The target is a bacterial protein of the nuclear transport factor 2 family, and the sequence shown may be one domain of it.

Target sequence: MILRDWVNSLFAAIDRQDAAAFAAFLAEDARFAFGNLPAVAGRDAIREFVAGFFASIRAVSHSVPDAWQSGDALTCRGEVTYTRHDGSTLTVPFANVLLMAGDRVRDYRIYADTSALYAAQ

Starting binder, a minibinder of 67 residues: NEEEAAKEFLKLSRKAKKQVKKYKKQGNYAKAKKVARKFRKKYADTILGQYGDFAYYAFMAEIAKNQ

Predicted complex (target, then binder):
């Protein structure tokens, strides 16, 4: 497995908002967590949750210049830009720590501060 | 039991989405928006707050679609 190709394929699925293609990267019993938020367990539940998140935005785009793997831990970092439904954008730095089971993700952790994405007036 | 809280969130989100679509089909946009606001408020100031925010904006986008 070529790390850069795998990472590019993962973020291509995310950036086209394809929840089914994203879920295909996951182990059946995978866990998905965003920062301090409760983990979503199971491939089907994660697919449903992620589809809901994609529906909450107009678009998402990742720039992922750095990725490395040490044992079962795959880490990548860069910036993510969200386009809200009103057309405005938010760009924040992000990191993912992915614990692998073979070529599938068993634990998908996102580290990003998206508190400004839906900041209420 | 955070895993159980996330599972319950998804179950309730599914129900709320159905209600939003039902009121939208009836042309009752005020009630559809009220479902979305109540769902967000239910999780406000909890560990699930950001998930509630995601659901709210997804519901609002559904309500606005094809208007």
């Amino acid at each position: 497995m070529i790390l850069r190709d795998w990472v590019n394929s993962l973020f291509a699925a995310i950036d086209r908002q394809d929840a089914a293609a994203f879920a295909a990267f996951l182990a059946e019993d995978a866990r998905f967590a965003f920062g301090n938020l409760p983990a979503v367990a199971g491939r089907d539940a994660i697919r449903e949750f992620v589809a809901g998140f994609f529906a909450s935005i107009r678009a998402v785009s990742h720039s992922v210049p750095d990725a490395w793997q040490s044992g079962d831990a795959l880490t990548c970092r860069g910036e993510v830009t969200y386009t809200r439904h009103d057309g405005s954008t938010l760009t924040v730095p992000f990191a993912n720590v992915l614990l692998m089971a073979g070529d599938r993700v068993r634990d998908y952790r996102i580290y990003a501060d998206t508190s400004a994405l839906y900041a209420a007036q | 039991n955070e895993e159980e809280a996330a599972k319950e969130f998804l179950k309730l989100s599914r129900k709320a989405k159905k209600q939003v679509k039902k009121y939208k089909k009836q042309g009752n946009y005020a009630k559809a928006k009220k479902v979305a606001r109540k769902f967000r408020k239910k999780y406000a100031d909890t560990i699930l707050g950001q998930y509630g925010d995601f659901a709210y904006y997804a519901f609002m986008a559904e309500i606005a679609k094809n208007q």

Every structure here is computed, and each verdict of better or poorer rests on a predicted score for the interface, not on a measured affinity.

## Variant 1: R40K

Problem: The starting design is the first incumbent. On its helix 2, the substitution R40K swaps one long, positively charged side chain for another. Does the prediction shift?

Solution: Hardly at all. R40K is about as good a predicted binder as the incumbent, which stays unchanged. R40 only grazes the target's Y118, and K40 makes no lasting contact there. Binder residues E3, R14 and F54 pick up contacts with target R31, E48 and F34, with no visible benefit. The substitution keeps the positive charge, which may be why so little changes.

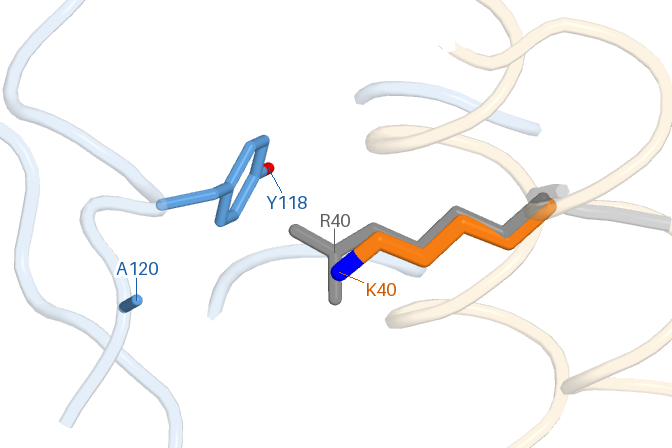
Close-up of R40K, with the old side chain in gray, the new one in orange and the target's Y118 and A120 in blue. The close-ups each come from a single predicted structure, whose polar contacts are dashed; some don't hold up in repeat predictions, and the text doesn't count them.

## Variant 2: E2A/R40F

Problem: Two substitutions arrive together. E2A, near the start of helix 1, trims a charged side chain to a methyl group, and R40F, on helix 2, trades a positive charge for an aromatic ring. What becomes of the design?

Solution: E2A/R40F is a far poorer predicted binder, so neither substitution is kept. In the incumbent, E2 lies against the target's P38 and R40 grazes Y118. The variant is not placed reliably on the target, so its new contacts cannot be read. Both changes remove charge, which may matter, but the pair doesn't show which one does the harm.

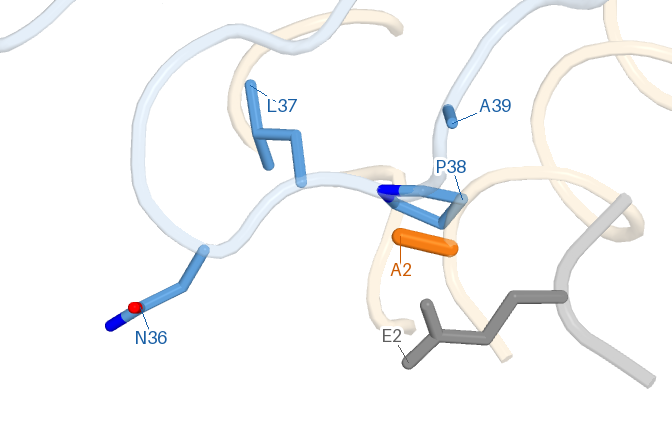
Close-up of E2A, laid onto the earlier design's pose, with the target's N36, L37, P38 and A39.

## Variant 3: F9H

Problem: F9 sits on helix 1. F9H replaces its greasy ring with a smaller, more polar one. Is this position free to change?

Solution: F9H is a poorer predicted binder, and F9 stays. Neither side chain has a lasting contact with the target, so any effect must be indirect. Nearby, the binder's L10 loses its contact with target F49, while R14 gains one with E48 and F54 one with L37. Perhaps the more polar ring disturbs the binder's own packing, though the contacts alone don't prove it.

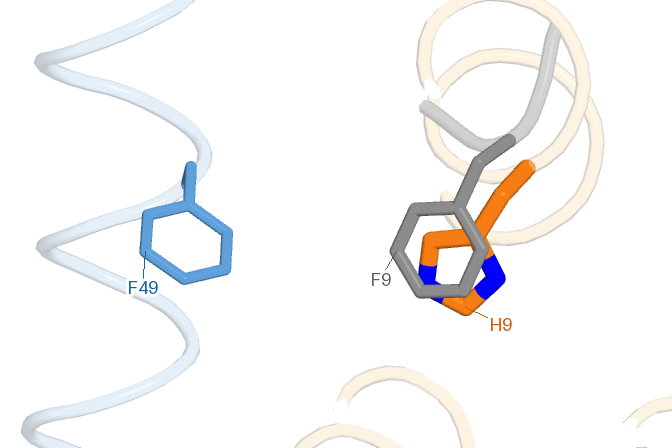
Close-up of F9H, with the target's F49.

## Variant 4: I47E/A61V

Problem: I47E puts a negative charge in the loop before helix 3, in place of a greasy side chain. A61V adds a little bulk on helix 3. Can the incumbent absorb both?

Solution: No: I47E/A61V is a far poorer predicted binder, and the incumbent stands. Yet the contacts look intact. Residue 47 still meets the target's P38, residue 61 still meets H85, and R14 and Y57 even gain contacts with E48 and Q121. A charge where a greasy side chain met proline is a plausible cause, but A61V came along too, so the blame can't be assigned.

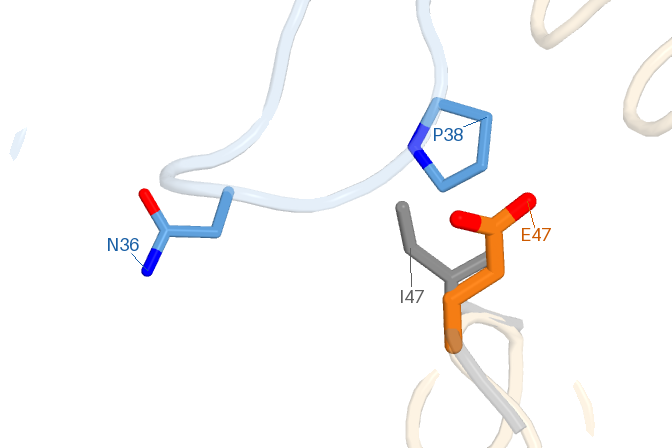
Close-up of I47E, with the target's N36 and P38.

## Variant 5: A6M

Problem: A6 is a small residue on helix 1. A6M gives it a long, flexible, greasy side chain. Does the extra reach help or get in the way?

Solution: A6M is a better predicted binder and becomes the incumbent. A6 only skims the target's P38, A39 and V40, whereas M6 settles against V40 and F49. Y51 also gains contact with F34. There is a price: E3 loses its salt bridge with R31, and L10 its contact with A45. The likeliest reason for the gain is that methionine covers greasy target surface that alanine is too short to reach.

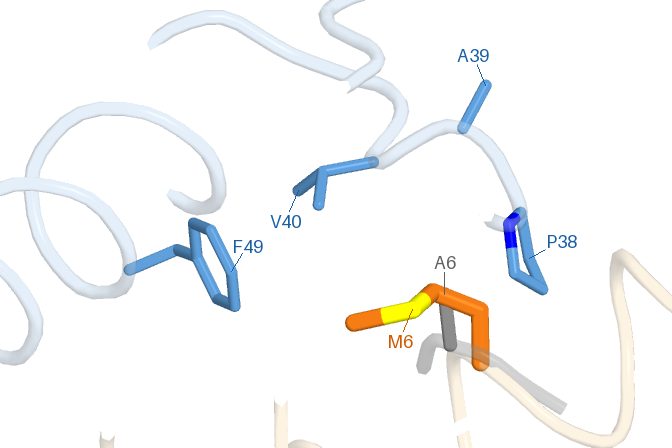
Close-up of A6M, with the target's P38, A39, V40 and F49.

## Variant 6: K38E

Problem: The incumbent now carries M6. K38E, on helix 2, reverses a side chain's charge from positive to negative. Does the interface notice?

Solution: It doesn't seem to. K38E is a predicted binder of about the same quality, and K38 is retained. Neither lysine nor glutamate has a lasting contact with the target, and no other contact changes. This side chain is probably too far from the target for its charge to count for much.

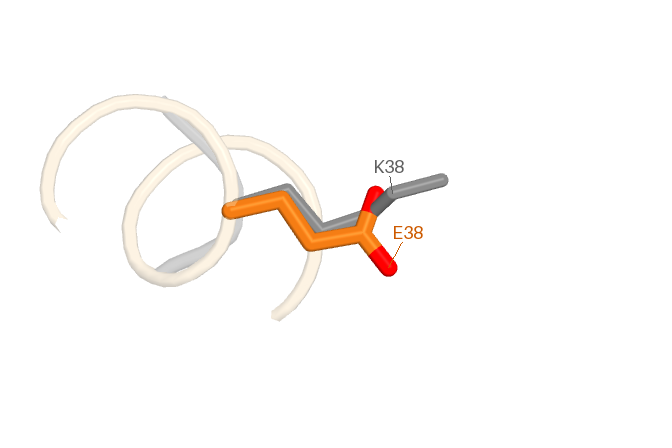
Close-up of K38E, where no target residue is close enough to be drawn.

## Variant 7: E2Q/L48D

Problem: E2Q removes a charge from helix 1 while keeping nearly the same shape. L48D, in the loop before helix 3, replaces a greasy side chain with a shorter, charged one. What does the pair do?

Solution: E2Q/L48D is a far poorer predicted binder, and both substitutions are dropped. Q2 holds on to the target's P38, but D48 only brushes the same proline, where L48 had sat firmly. I47 loses P38 as well, and Y51 loses F34, while L10 gains E48. Aspartate is a poor replacement for leucine against proline, which may explain much of the drop, though E2Q can't be cleared.

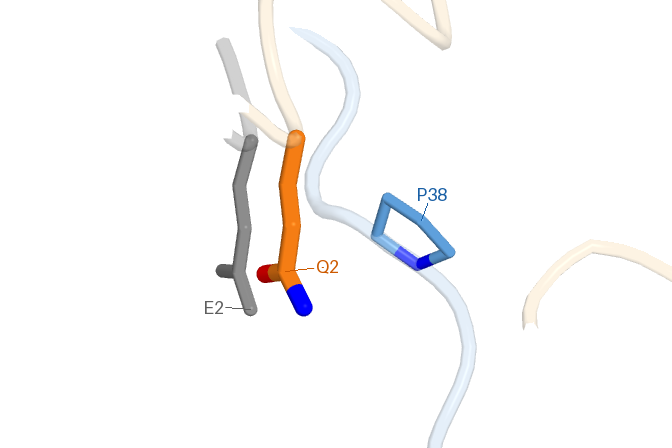
Close-up of E2Q, with the target's P38.

## Variant 8: E2M/Y51F

Problem: E2M makes the start of helix 1 greasy. Y51F, on helix 3, removes only a hydroxyl group and leaves the ring. How much can one hydroxyl matter?

Solution: E2M/Y51F is a poorer predicted binder, and the incumbent keeps E2 and Y51. M2 still meets the target's P38. Y51 had hydrogen bonds from its side chain to the backbone of F34 and P38, and packed against F34, L37, P38 and F49. F51 keeps only L37 and F49. Phenylalanine can't make those hydrogen bonds, a likely part of the loss, although E2M is mixed in.

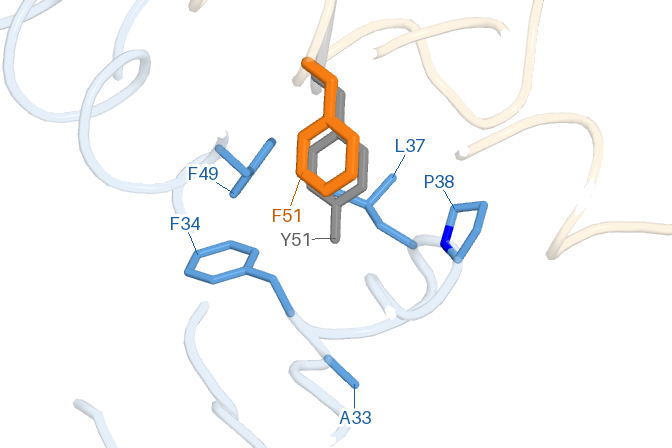
Close-up of Y51F, with the target's A33, F34, L37, P38 and F49.

## Variant 9: Q50E

Problem: Q50 is on helix 3. Q50E keeps the size of the side chain but makes it negative. Is the charge welcome, unwelcome or neither?

Solution: Neither, it appears. Q50E is on a par with the incumbent as a predicted binder, and Q50 stays. Both side chains lie against the target's L37 and hydrogen-bond to T114, and E50 packs a little more closely on T114. A side chain of similar size that keeps its polar partner would be expected to change little.

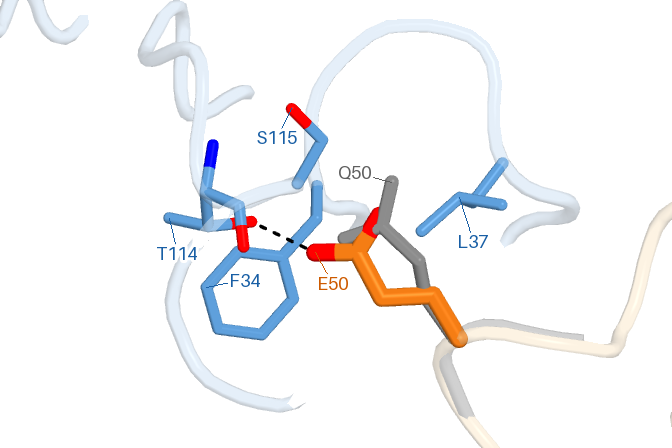
Close-up of Q50E, with the target's F34, L37, T114 and S115.

## Variant 10: L10F

Problem: L10, on helix 1, is greasy already. L10F makes it larger and aromatic. If a longer side chain paid off at position 6, does a bulkier one pay off here?

Solution: L10F is a poorer predicted binder, so L10 remains. F10 keeps the target's F49 and adds V40, which sounds like progress. But those are the two residues M6 had been covering, and M6 loses both, while Y51 loses F34. The larger ring probably crowds out its neighbor, taking over surface that was already covered.

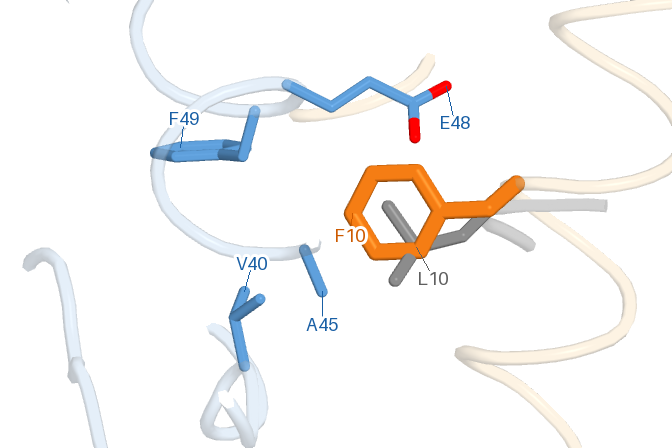
Close-up of L10F, with the target's V40, A45, E48 and F49.

## Variant 11: Y51W

Problem: Y51 is tested again, this time alone. Y51W offers a larger aromatic side chain. Can size stand in for tyrosine's hydroxyl?

Solution: Apparently not: Y51W is a poorer predicted binder, and Y51 is kept. W51 still packs against the target's F34, L37 and F49, but the contact with P38 and both backbone hydrogen bonds are gone. E3 regains its salt bridge with R31, which doesn't make up the difference. The lost hydrogen bonds are the likeliest reason, and they were also missing with phenylalanine here.

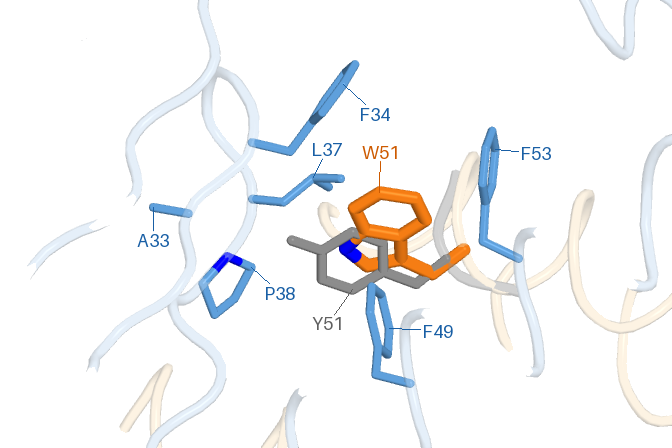
Close-up of Y51W, with the target's A33, F34, L37, P38, F49 and F53.

## Variant 12: R14V/Y57R

Problem: R14V, on helix 1, exchanges a long positive side chain for a short greasy one. Y57R, on helix 3, turns an aromatic ring into a positive charge. What is lost and what survives?

Solution: R14V/Y57R is a poorer predicted binder, and the incumbent holds. R14 had packed on the target's E48 and formed a salt bridge with it; V14 makes no lasting contact. R57, by contrast, still meets S56, Y118 and Q121, with its hydrogen bond now going to the backbone of Q121. The broken salt bridge is the clearest loss, but Y57R may contribute.

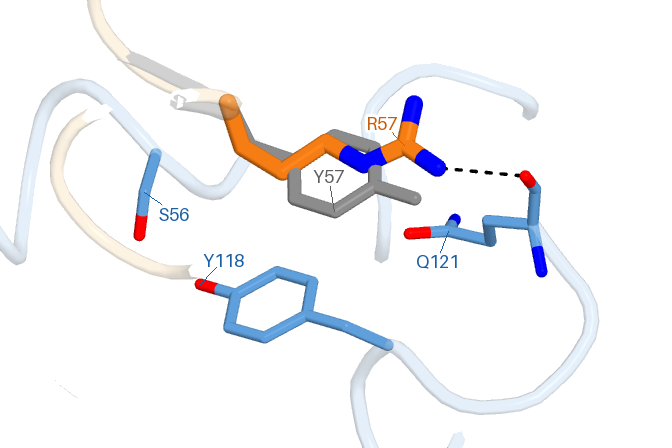
Close-up of Y57R, with the target's S56, Y118 and Q121.

## Variant 13: S13W/A58E

Problem: S13W places a very large aromatic side chain on helix 1 where a small polar one stood. A58E gives helix 3 a longer, negative side chain. Too much bulk, or useful reach?

Solution: S13W/A58E is a better predicted binder, and both substitutions join the incumbent. S13 had no lasting contact, while W13 covers the target's E48 and F49. E58 keeps A58's contacts with A55 and S56 and adds G52. L10 gives up F49 in the process. Tryptophan's broad greasy surface probably suits F49, but the two substitutions were not tested apart.

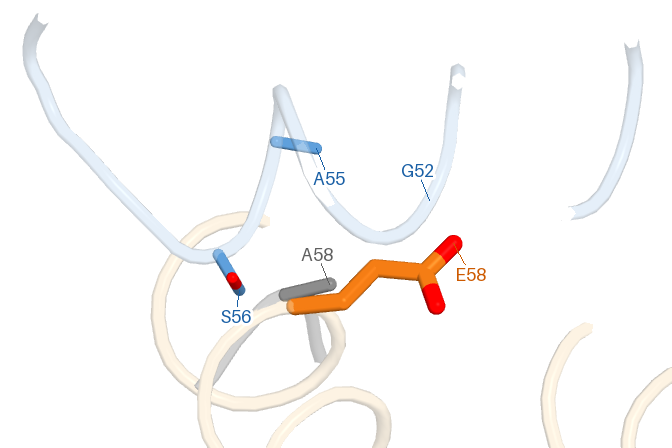
Close-up of A58E, with the target's G52, A55 and S56.

## Variant 14: M6E

Problem: The incumbent now has M6, W13 and E58. M6E returns to position 6 on helix 1 and swaps the greasy side chain for a charged one of similar length. Is length enough?

Solution: It isn't, by this prediction. M6E is a far poorer predicted binder, and M6 stays. M6 had rested on the target's P38; E6 lies against V40 instead. I47 loses P38, and Y51 loses its packing on F34 and its hydrogen bond to that residue's backbone. A negative charge is a poor match for proline and valine, the probable root of the drop.

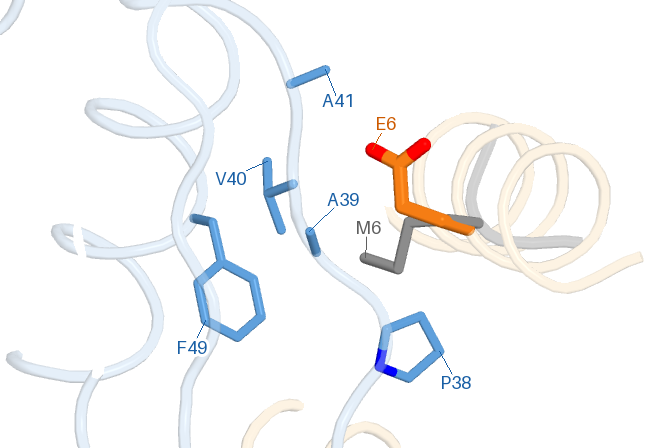
Close-up of M6E, with the target's P38, A39, V40, A41 and F49.

## Variant 15: E58M/A61D

Problem: Both substitutions are on helix 3. E58M replaces the recently gained charge with a greasy side chain, and A61D adds a charge one turn further along. Does the trade pay?

Solution: E58M/A61D is a poorer predicted binder, and E58 and A61 remain. Residue 58 still meets the target's G52, A55 and S56, and residue 61 still meets H85. W13 gains G52; F54 gains F49 and G52 but loses F34; Y51 loses P38 and its hydrogen bond to the backbone of F34. With gains and losses so mixed, the contacts don't settle the cause.

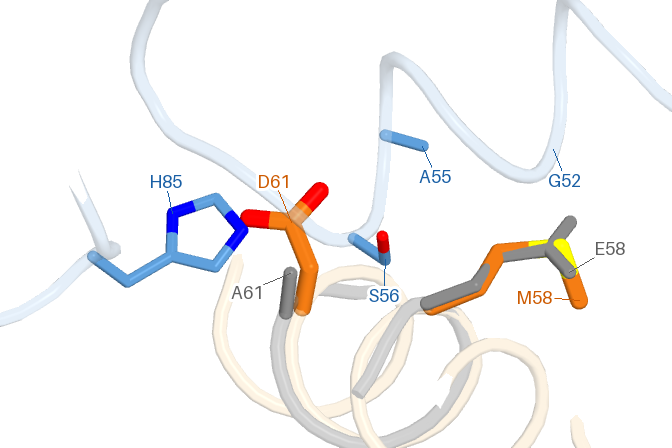
Close-up of E58M/A61D, with the target's G52, A55, S56 and H85.

## Variant 16: E2Q/E58L

Problem: E2Q removes the charge on helix 1 once more, and E58L removes the one on helix 3. How does the incumbent fare without either?

Solution: Badly: E2Q/E58L is a far poorer predicted binder, and both glutamates stay. E2 only skims the target's P38, while E58 sits against G52, A55 and S56. The variant has no dependable modelled position on the target, so nothing can be read from its contacts. Losing two negative charges may be involved, but neither loss is isolated.

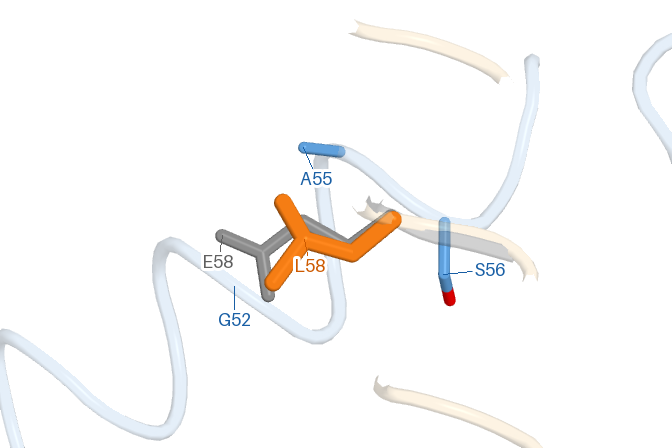
Close-up of E58L, with the target's G52, A55 and S56.

## Variant 17: F54M/Y57F

Problem: On helix 3, F54M trades a rigid ring for a flexible greasy chain, and Y57F strips a hydroxyl from another ring. Do these help or hurt?

Solution: F54M/Y57F is a better predicted binder and takes over as the incumbent. F54 had met the target's F34, F53 and Y118; M54 gives up F34 but reaches F49 and G52 as well as F53 and Y118. F57 keeps S56 and Y118 and adds Q121. Y51 loses its packing on P38 and its hydrogen bond to the backbone of F34, evidently a bearable cost. Methionine's flexibility may help it fit among these residues, though the pair shares the credit.

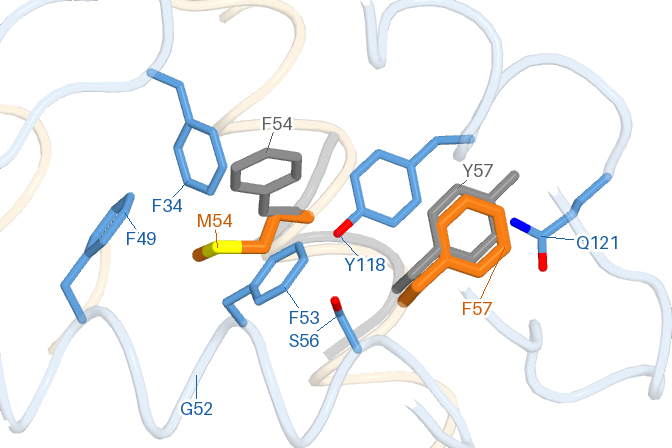
Close-up of F54M/Y57F, with the target's F34, F49, G52, F53, S56, Y118 and Q121.

## Variant 18: M54G

Problem: M54G, a single substitution on helix 3, removes the new side chain altogether. How much rests on it?

Solution: A good deal, it seems. M54G is a poorer predicted binder, and M54 is kept. M54 had covered the target's F49, G52, F53 and Y118, while G54 only grazes S56 and Y118. L10 picks up F49, which is not enough. With no side chain, glycine leaves greasy surface uncovered, and it also tends to loosen helices.

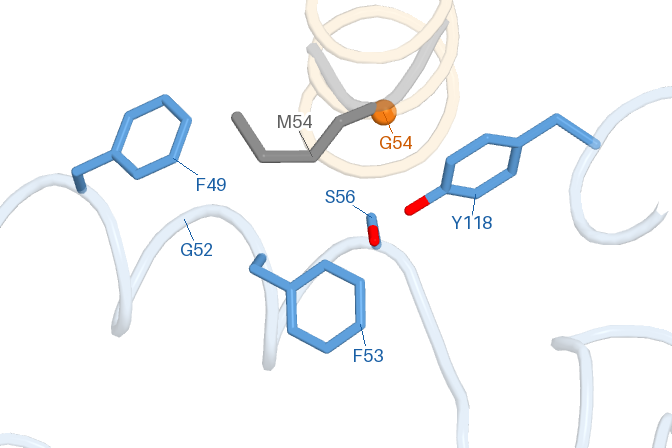
Close-up of M54G, with the target's F49, G52, F53, S56 and Y118.

## Variant 19: M54Y/A61S

Problem: M54Y restores an aromatic ring at position 54, now with a hydroxyl. A61S adds a small polar group further along helix 3. Is a ring as good as methionine?

Solution: M54Y/A61S is a poorer predicted binder, so the incumbent is unchanged. Y54 keeps the target's F49, F53 and Y118 but loses G52, and S61 still meets H85. M6, L10 and Y51 gain V40, F49 and P38, while W13 loses E48 and E58 loses G52. The stiffer, bulkier ring may fit less well than methionine, but A61S is also in play.

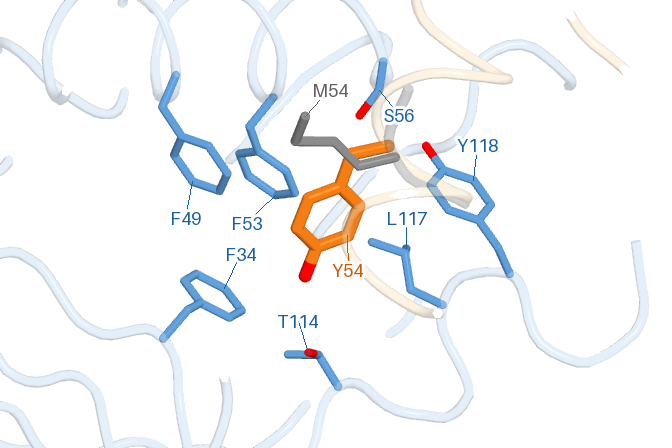
Close-up of M54Y, with the target's F34, F49, F53, S56, T114, L117 and Y118.

## The overall best

The best design is the incumbent left by F54M/Y57F. It carries A6M, S13W, A58E, F54M and Y57F, and is a far better predicted binder than the starting design.

Final binder: NEEEAMKEFLKLWRKAKKQVKKYKKQGNYAKAKKVARKFRKKYADTILGQYGDMAYFEFMAEIAKNQ

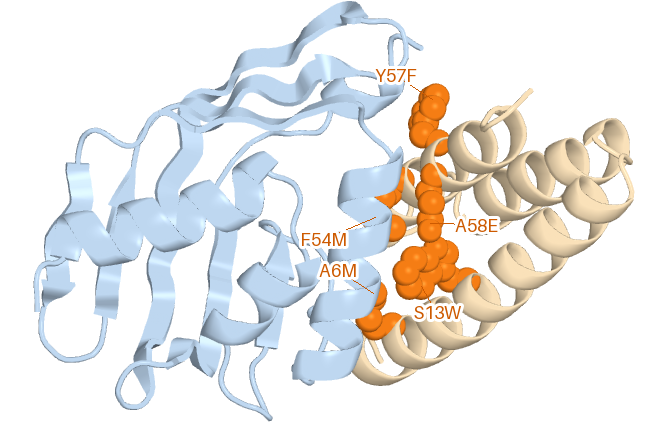
The whole final complex, with the target in pale blue, the binder in pale orange and the side chains that differ from the start as orange spheres.

## What this target wants from a binder

The predictions favor a greasy surface with a few well-placed polar contacts. On helix 1, position 6 wants a long greasy side chain against the target's P38 and F49: methionine beats alanine, and glutamate fails badly. Position 10 is better as leucine than as phenylalanine. Tryptophan at 13 covers E48, F49 and G52, and arginine at 14 pairs with E48, though both were tested only alongside other substitutions.

On helix 3, Y51 needs both its ring and its hydroxyl, since tryptophan does worse alone and phenylalanine does worse in a pair. Position 54 needs a side chain, and methionine looks best against F49, G52, F53 and Y118. An aromatic ring suits position 57, where phenylalanine serves without the hydroxyl. Glutamate is the best choice seen at 58, but never in isolation.

In the loop, I47 and L48 sit against P38, and the variants that put a charge at either one fare far worse, each with a second substitution involved. Every change at E2 or A61 also came in a losing pair, so keeping both is cautious rather than proven. Positions 38, 40 and 50 tolerate K38E, R40K and Q50E. The things to avoid are charge against the greasy patch, bulk that displaces a neighbor, and the assumption that more contacts always mean a better predicted binder.